# A nanobody against an Oxalobacteraceae carrier domain

The target is a carrier domain-containing protein from Oxalobacteraceae, possibly a single domain of it. The site is a helical face mixing hydrophobic and acidic side chains, together with nearby loops and an acidic C-terminal tail.

Target sequence: MSDFNNRAALEQKIADILRKLLMIEDDIVLDVKADLVGQIGLDSIEAFDAVATLHEILGESIPTTFNPKASNSIDLLSTYIFQQFGDTGVGKILAVDIDELNMADADDSL

Starting nanobody: QVQLVESGGGLVQAGGSLRLSCAASGSISSFNSVGWYRQAPGKERELVAAILIKGGSIYYADSVKGRFTISRDNAKNTVYLQMNSLKPEDTAVYYCAAFNLRTRRRYWGQGTQVTVSS

Here is the predicted structure of the unmutated complex.
């Protein structure tokens, strides 16, 4: 499995995951290189939750050395996934069925 | 319906410790995460620590790593921030927030002042 073919697919899959998790409308285009704060108003807690979701998909713990700047863009997240987990981790993320993503169906009755 | 109430702030000398509490009126298990933010005069509010409720993953800002510890007590619906080795630059109003990722809704407490004198 070639890294070149998987990089673009990984970037699109991460975008699809973010869109599903944050309920982003289909007509909003997510630029993989642009800052997520500027594009969708992603803040630090949302970035943390997205990273935690990706690690849940991987079956891995977030490393204690995790650099939060890796969540600044889809491009940086993709680089992190390739570097930290290699082709195996990329394959796990690519295999995610977006429609079956476990949405925290927290009734916000709080 | 839901309310978050911070407590434990105060005045402390540098090197001292404080323990902040964030008590929820309902179950925190219905949120994705709970975080502690701080806002110093003239600065933007920043996330200093967070805990993912389901999996227990924890985040710390670099400025507080090794000095602050976030934890929770599910029986009391409370999240804590233990702050050790406090520095004057830790002076801020500290806020807790509970976060629902799906709705992008946040529930904020009123804030508690922490002042660290040199």
């Amino acid at each position: 499995m070639s890294d070149f073919n998987n990089r673009a697919a990984l970037e699109q899959k991460i975008a699809d995951i973010l869109r599903k998790l944050l309920m982003i409308e289909d007509d909003i285009v997510l630029d993989v290189k642009a800052d997520l704060v500027g594009q969708i108003g992603l803040d630090s807690i949302e970035a943390f939750d997205a990273v935690a979701t990706l690690h849940e998909i991987l079956g891995e713990s977030i490393p204690t050395t995790f650099n939060p700047k890796a969540s600044n863009s889809i491009d940086l997240l993709s680089t992190y996934i390739f570097q930290q987990f290699g082709d195996t981790g990329v394959g796990k993320i690519l295999a995610v069925d977006i429609d079956e993503l476990n949405m925290a169906d927290a009734d916000d009755s709080l | 319906q839901v309310q978050l109430v911070e407590s434990g702030g105060g005045l402390v000398q540098a090197g001292g410790s404080l323990r902040l509490s964030c008590a929820a009126s309902g179950s925190i298990s219905s949120f994705n995460s709970v975080g502690w933010y701080r806002q110093a005069p003239g600065k933007e509010r920043e996330l200093v620590a967070a805990i993912l409720i389901k999996g227990g993953s924890i985040y710390y800002a670099d400025s507080v790593k090794g000095r602050f510890t976030i934890s929770r007590d599910n029986a009391k619906n409370t999240v804590y921030l233990q702050m050790n080795s406090l520095k004057p630059e830790d002076t801020a109003v500290y806020y807790c927030a509970a976060f629902n990722l799906r709705t992008r809704r946040r529930y904020w407490g009123q804030g508690t002042q922490v002042t660290v004198s040199s």

Numbering runs sequentially along each chain, following no antibody scheme. All structures and binding changes here come from a computer model's assessment of each interface, and none is measured. Each candidate is compared with the parent, the best design so far, and every swap is in the binder.

## CDR3 and the acidic surface

Would you expect I51V with N100D to destabilise the complex?

Prediction: Yes, the complex is likely destabilised. In the parent, binder I51 only grazes target F48, while N100 hydrogen-bonds to target D108. An aspartate could repel that acidic tail, but the candidate cannot be placed reliably, and neither swap is tested alone.

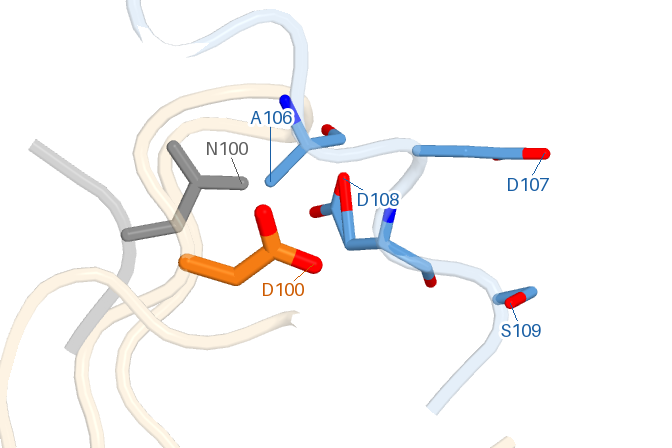
N100D, overlaid on the parent's pose near target A106, D107, D108 and S109, with the old side chain gray, the new one orange and target residues blue. Dashes in these pictures mark polar contacts in a single prediction; some don't hold up in repeat predictions, and the text doesn't count them.

Is R104N bad news for binding?

Prediction: Yes, modelled binding suffers. Binder R104 rests against target L22, hydrogen-bonds to the backbone of I40 and G41, and forms a salt bridge with E46. Asparagine is short and neutral, so it probably cannot do all these jobs. The candidate's pose is uncertain.

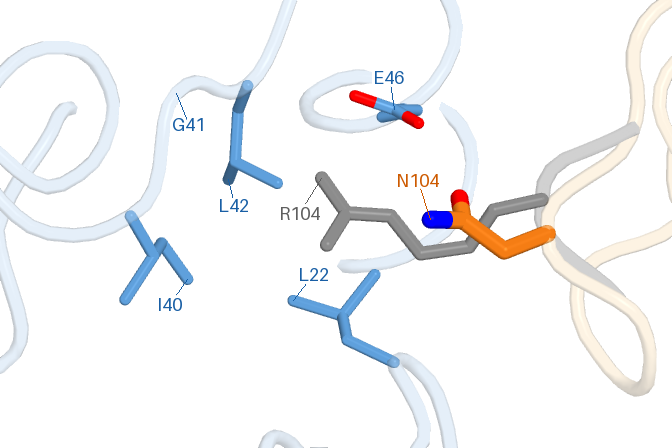
R104N beside target L22, I40, G41 and E46.

Is R104M favourable or unfavourable for binding?

Prediction: Strongly unfavourable, with no dependable pose. Methionine offers length and a hydrophobic surface for target L22, but no charge or side-chain hydrogen-bond donors. Taken with R104N, this suggests that the position needs arginine's charged tip as well as its reach.

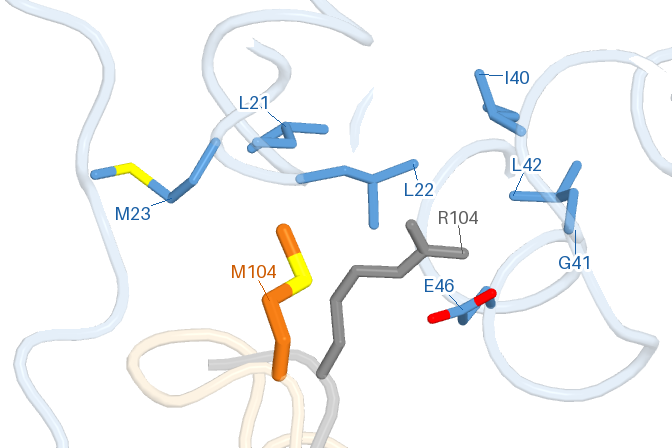
R104M, overlaid on the parent's pose among target L22, I40, G41 and E46.

## Around target F48 and at the loop tips

What consequence does G35L with Y59H have for binding?

Prediction: Binding becomes much weaker, and the model cannot settle on a placement. Binder G35 has no lasting target contact, while Y59 lies against target F48. Histidine may cover that ring less well, or leucine may crowd a spot where glycine needs almost no room.

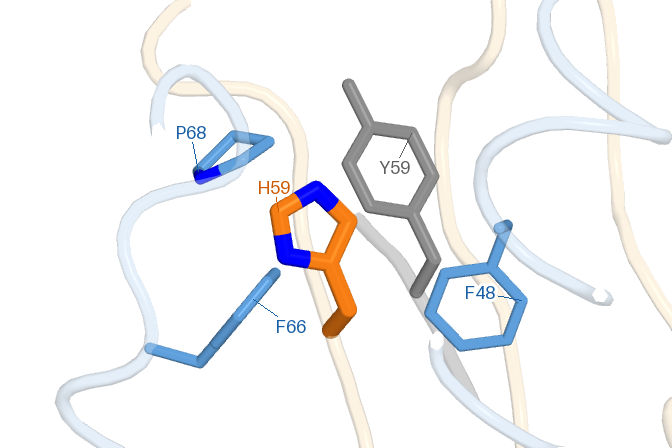
Y59H near target F48, F66 and P68.

Is there any binding penalty from I51T with Y59P?

Prediction: Yes, a large one, and the pose is unresolved. Both original residues meet target F48, though binder I51 does so only lightly. Proline removes an aromatic partner and could disturb the binder's strand, while threonine adds polarity. Either might be responsible.

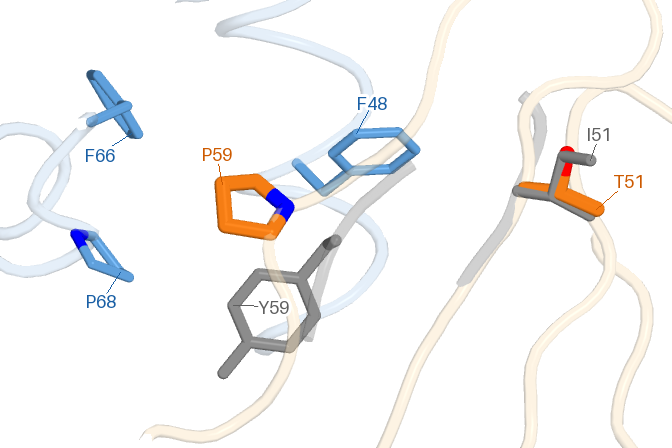
Y59P and I51T, overlaid on the parent's pose near target F48, F66 and P68.

Does R102L with T103V compromise binding?

Prediction: No, binding is expected to stay about the same. Binder R102 touches target M23 and M103 and pairs with D105, whereas leucine touches only A106. Binder T103 brushes target D108, and valine makes no regular contact. The R102 salt bridge thus seems dispensable here. With no gain, the parent stays.

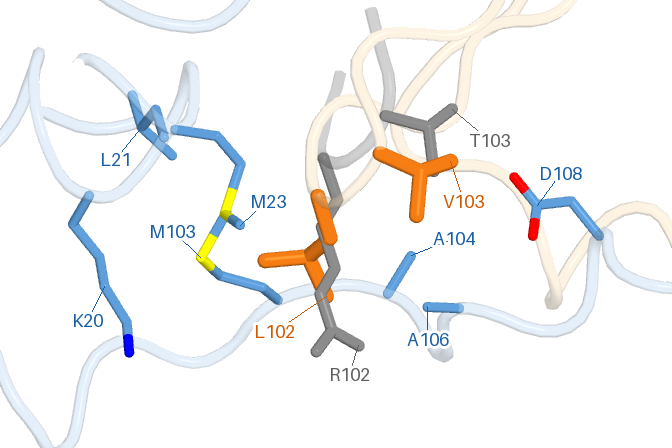
R102L and T103V near target M23, M103, A106 and D108.

Would you expect K54F to destabilise the complex?

Prediction: Yes, it is likely destabilised severely, leaving no trustworthy pose. Binder K54 only skims target N102, so its contacts do not explain the loss. Removing a positive charge near so acidic a target is one possible cause.

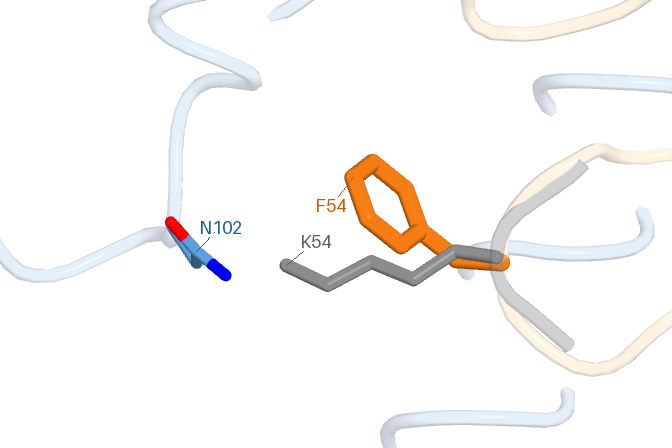
K54F, overlaid on the parent's pose beside target N102.

Is I51K with S57F bad news for binding?

Prediction: Yes, computed binding suffers badly, and the placement is uncertain. Binder S57 sits against target F48, which I51 just reaches. Phenylalanine may be too bulky there, or lysine may unsettle a position that usually faces a nanobody's core.

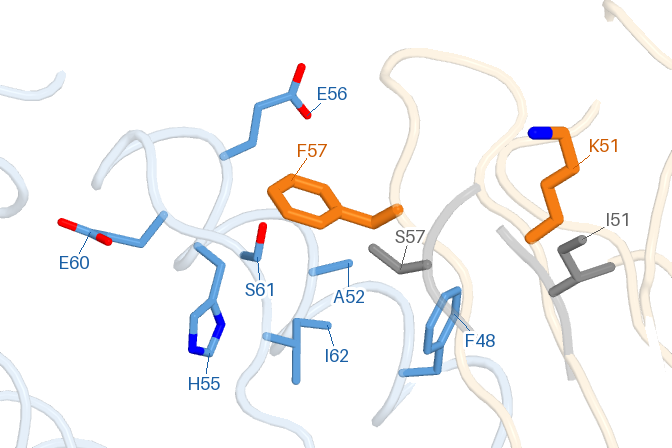
S57F and I51K near target F48, A52, E56 and I62.

Is S57K with N100R favourable or unfavourable?

Prediction: Strongly unfavourable. The swaps replace binder S57, against target F48, and N100, hydrogen-bonded to target D108. Extra positive charge is evidently no guarantee on an acidic target, but with two swaps and no reliable pose, neither can be singled out.

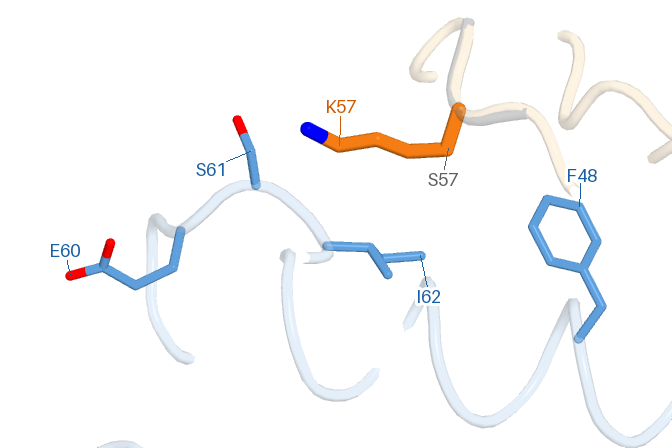
S57K, overlaid on the parent's pose near target F48, E60, S61 and I62.

## CDR1, the helix and the tail

What consequence does S30T have for binding?

Prediction: Essentially none. Binder S30 grazes target A106, D107 and L110, and threonine merely grazes A104. An extra methyl group probably matters little in such a loose contact, and the swap is not kept.

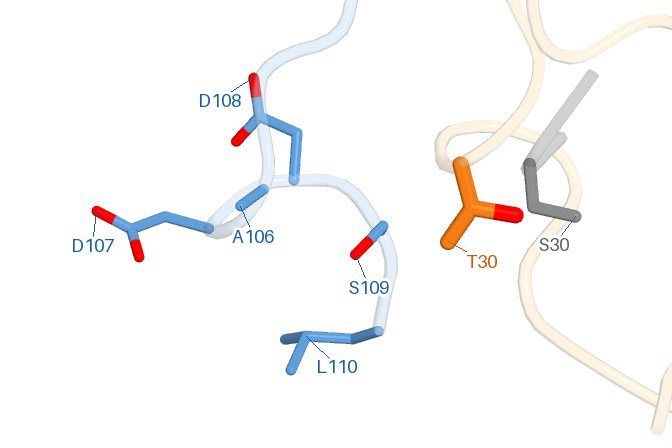
S30T beside the target tail, including A106, D107 and L110.

Is there any penalty from L52P with L101K?

Prediction: Yes, a heavy one, with no clear pose. Binder L52 contacts target F48, D49 and A52, and L101 contacts target L21, L22, E46 and D49. Two well-engaged side chains change at once, and proline may also distort CDR2, so the result says little about lysine alone.

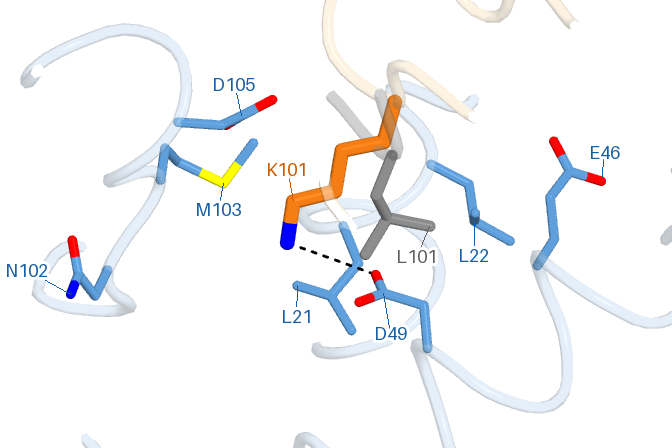
L101K near target L21, L22, E46 and D49.

Does S33V compromise binding?

Prediction: Yes, modelled binding is compromised, and the pose is in doubt. Binder S33 sits against target I45 and hydrogen-bonds to D49. Valine lacks the hydroxyl and is also bulkier, and this candidate alone cannot tell which difference matters.

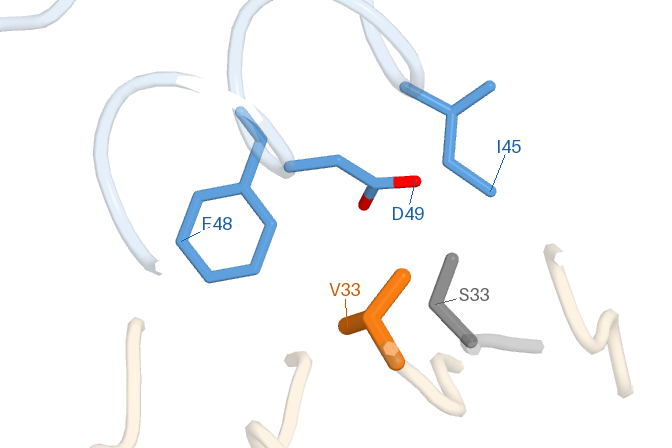
S33V facing target I45, F48 and D49.

Would you expect S27L with R105H to destabilise the complex?

Prediction: No, stability likely stays about the same. Binder S27 and R105 only brush target L110 and D108, respectively, and neither replacement holds a contact. Both positions appear peripheral, and the parent is retained.

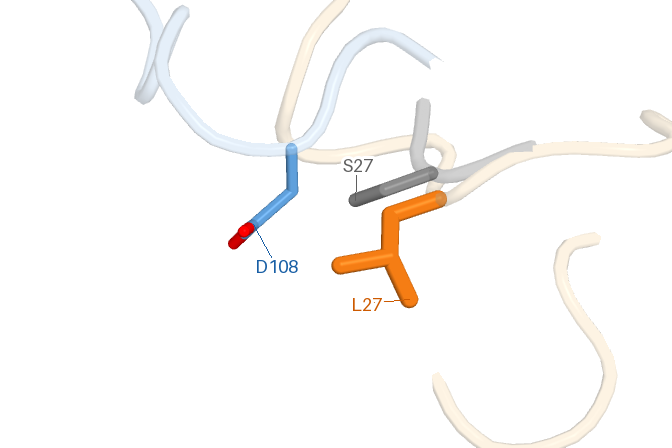
S27L near target D108, with the old binder overlaid on the new pose.

Is S30M with S33M bad news for binding?

Prediction: Yes, binding is expected to suffer, and no firm placement emerges. Binder S30 lies loosely by the tail, while S33 directly faces target I45 and D49. Crowding at position 33 would fit the valine result, though S30M may contribute.

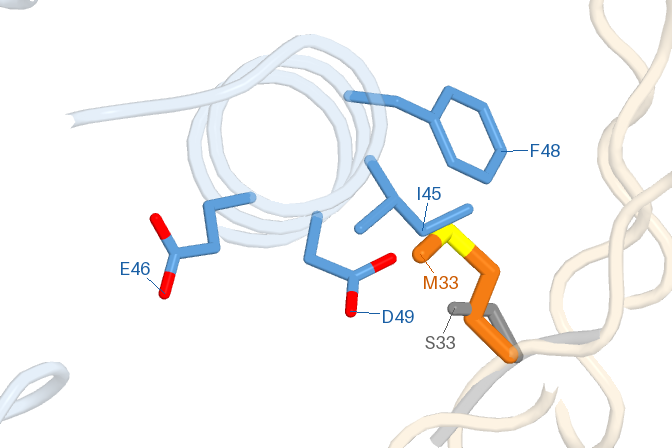
S33M, overlaid on the parent's pose near target I45, E46, F48 and D49.

Is F31Y favourable or unfavourable?

Prediction: Neither; it looks neutral. Binder F31 leans on target L110, whereas tyrosine only skims A104. The L110 contact seems to contribute little, or small adjustments elsewhere offset its loss. The parent is unchanged.

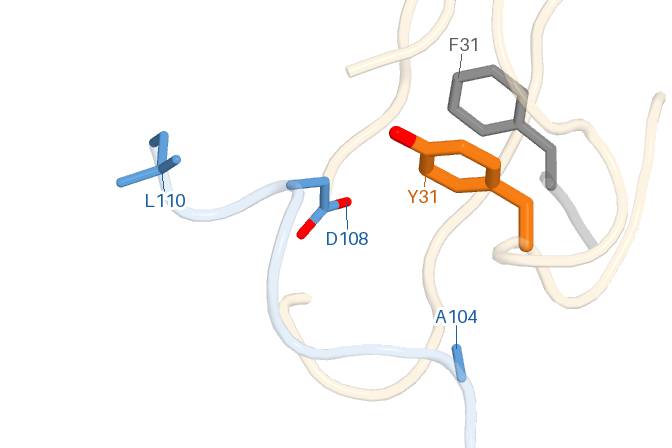
F31Y near target A104, D108 and L110.

## The central helix and its flanking loops

What consequence does S57N with T103L have for binding?

Prediction: Binding is roughly unchanged. Binder N57 trades serine's contact with target F48 for hydrogen bonds to the backbone of E60 and I62, and nestles against S61 and I62. Binder L103 meets target A106, where threonine only brushed D108. Meanwhile, binder R104 loses its bond to the target I40 backbone and R106 its salt bridge with target E46, perhaps cancelling the gains. The pair is not kept.

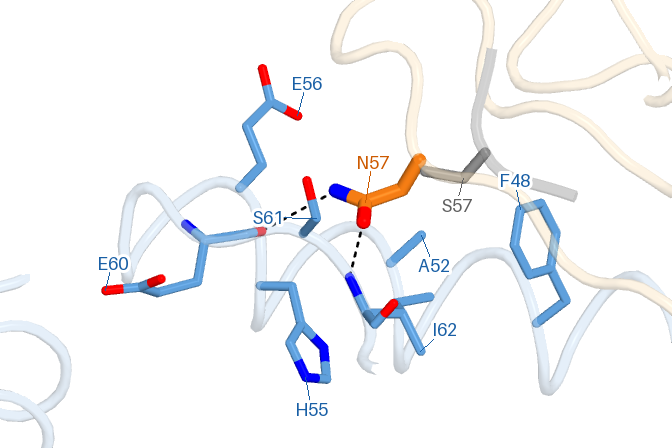
S57N near target F48, E60, S61 and I62.

Is there any binding penalty from S33A?

Prediction: None; it is a large bonus, and this candidate becomes the parent. Alanine keeps the contact with target I45 but gives up the hydrogen bond to D49. The pose shifts: binder K65 bonds to the backbone of target T64 and binder R106 rests on target D43, while several hydrophobic contacts lapse. Since valine and methionine also lack the hydroxyl yet appear in weaker candidates, small size is probably what counts. A small nonpolar group may let the binder seat better on the helix.

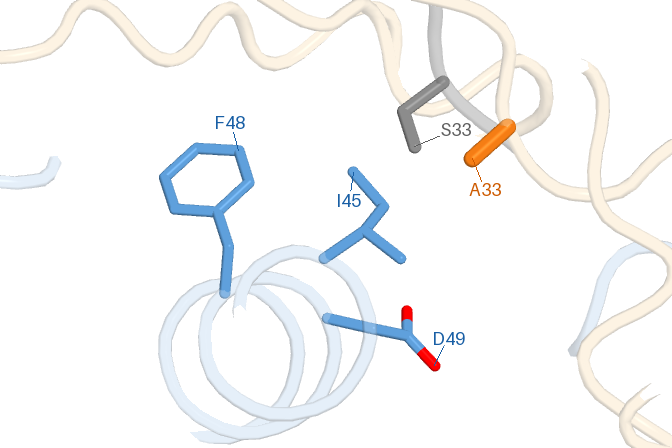
S33A facing target I45, F48 and D49.

Does S57N with L101R compromise binding?

Prediction: It does not; computed binding strengthens, and both swaps join S33A in the new parent. Binder L101 touches target E46 and D49. Arginine instead forms a salt bridge with D49, hydrogen-bonds to T53 and the N102 backbone, and lies along L21 and M103, a good match for a partly acidic, partly hydrophobic patch.

Binder N57 again leaves target F48 for the E60 and I62 backbone, now bonding to E56 too. The pose shifts, bringing binder Y37 onto target S44 and I45. The earlier neutral result with S57N hints that L101R matters, but the partner swap and parent both differ, so the credit stays shared.

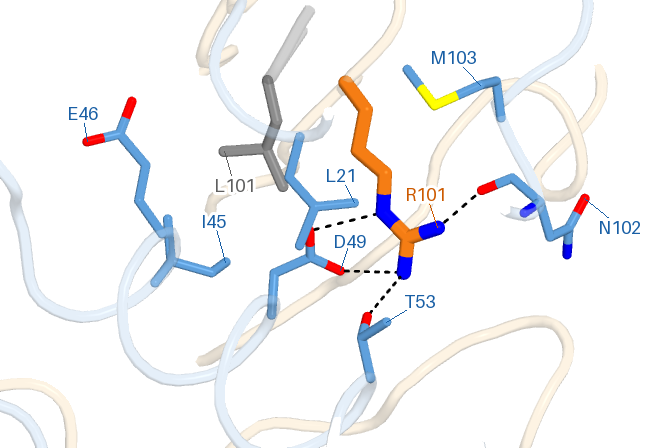
L101R among target L21, D49, T53, N102 and M103.

Would you expect S30R with N100R to destabilise the complex?

Prediction: No, the complex is likely stabilised, and both swaps are kept. In this parent, binder S30 and N100 only graze target A104 and D105. Binder R30 forms a salt bridge with target D107, binder R100 hydrogen-bonds to the target D105 backbone, and both touch L110. Long, positive side chains plausibly suit the acidic tail, though neither is tested alone. N100R also appears in the much weaker S57K candidate, so that loss may reflect S57K or the earlier pose.

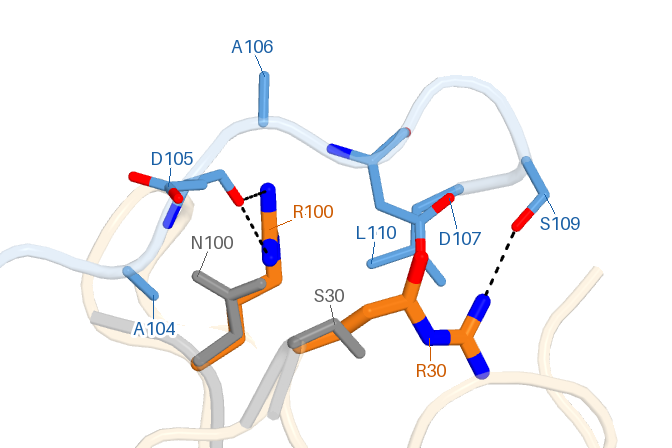
S30R and N100R beside target A104, D105, D107 and L110.

## The whole interface

The best design carries S30R, S33A, S57N, N100R and L101R. It is predicted to bind far better than the start, and its interface is modelled with confidence.

Final nanobody: QVQLVESGGGLVQAGGSLRLSCAASGSISRFNAVGWYRQAPGKERELVAAILIKGGNIYYADSVKGRFTISRDNAKNTVYLQMNSLKPEDTAVYYCAAFRRRTRRRYWGQGTQVTVSS

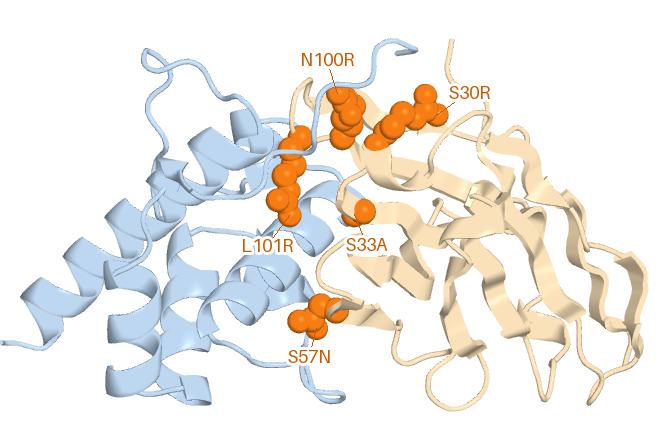
The final complex, with the target pale blue, the binder pale orange and the side chains that differ from the start as orange spheres.

At the centre, the predictions favour hydrophobic cover for target I45 and F48, supplied by binder A33, A50, L52, Y59 and F99. Position 33 does best with small, nonpolar alanine, the only lone swap with a predicted gain.

Around that centre, they favour arginines that reach particular partners: binder R104 for target E46 and the I40 backbone, R106 for target D43, R101 for target D49, and R30 and R100 for the tail. Binder N57 supplies a compact amide for the backbone of target E60 and I62. The evidence for positions 30, 57, 100 and 101 comes only from paired swaps, while binder positions 27, 31, 102, 103 and 105 tolerate the changes tried.

The predictions argue against replacing binder R104, adding bulk at 33 or putting phenylalanine at 54. Less certainly, they discourage proline in CDR2, changes to binder I51 or Y59, and a negative charge facing the target's tail.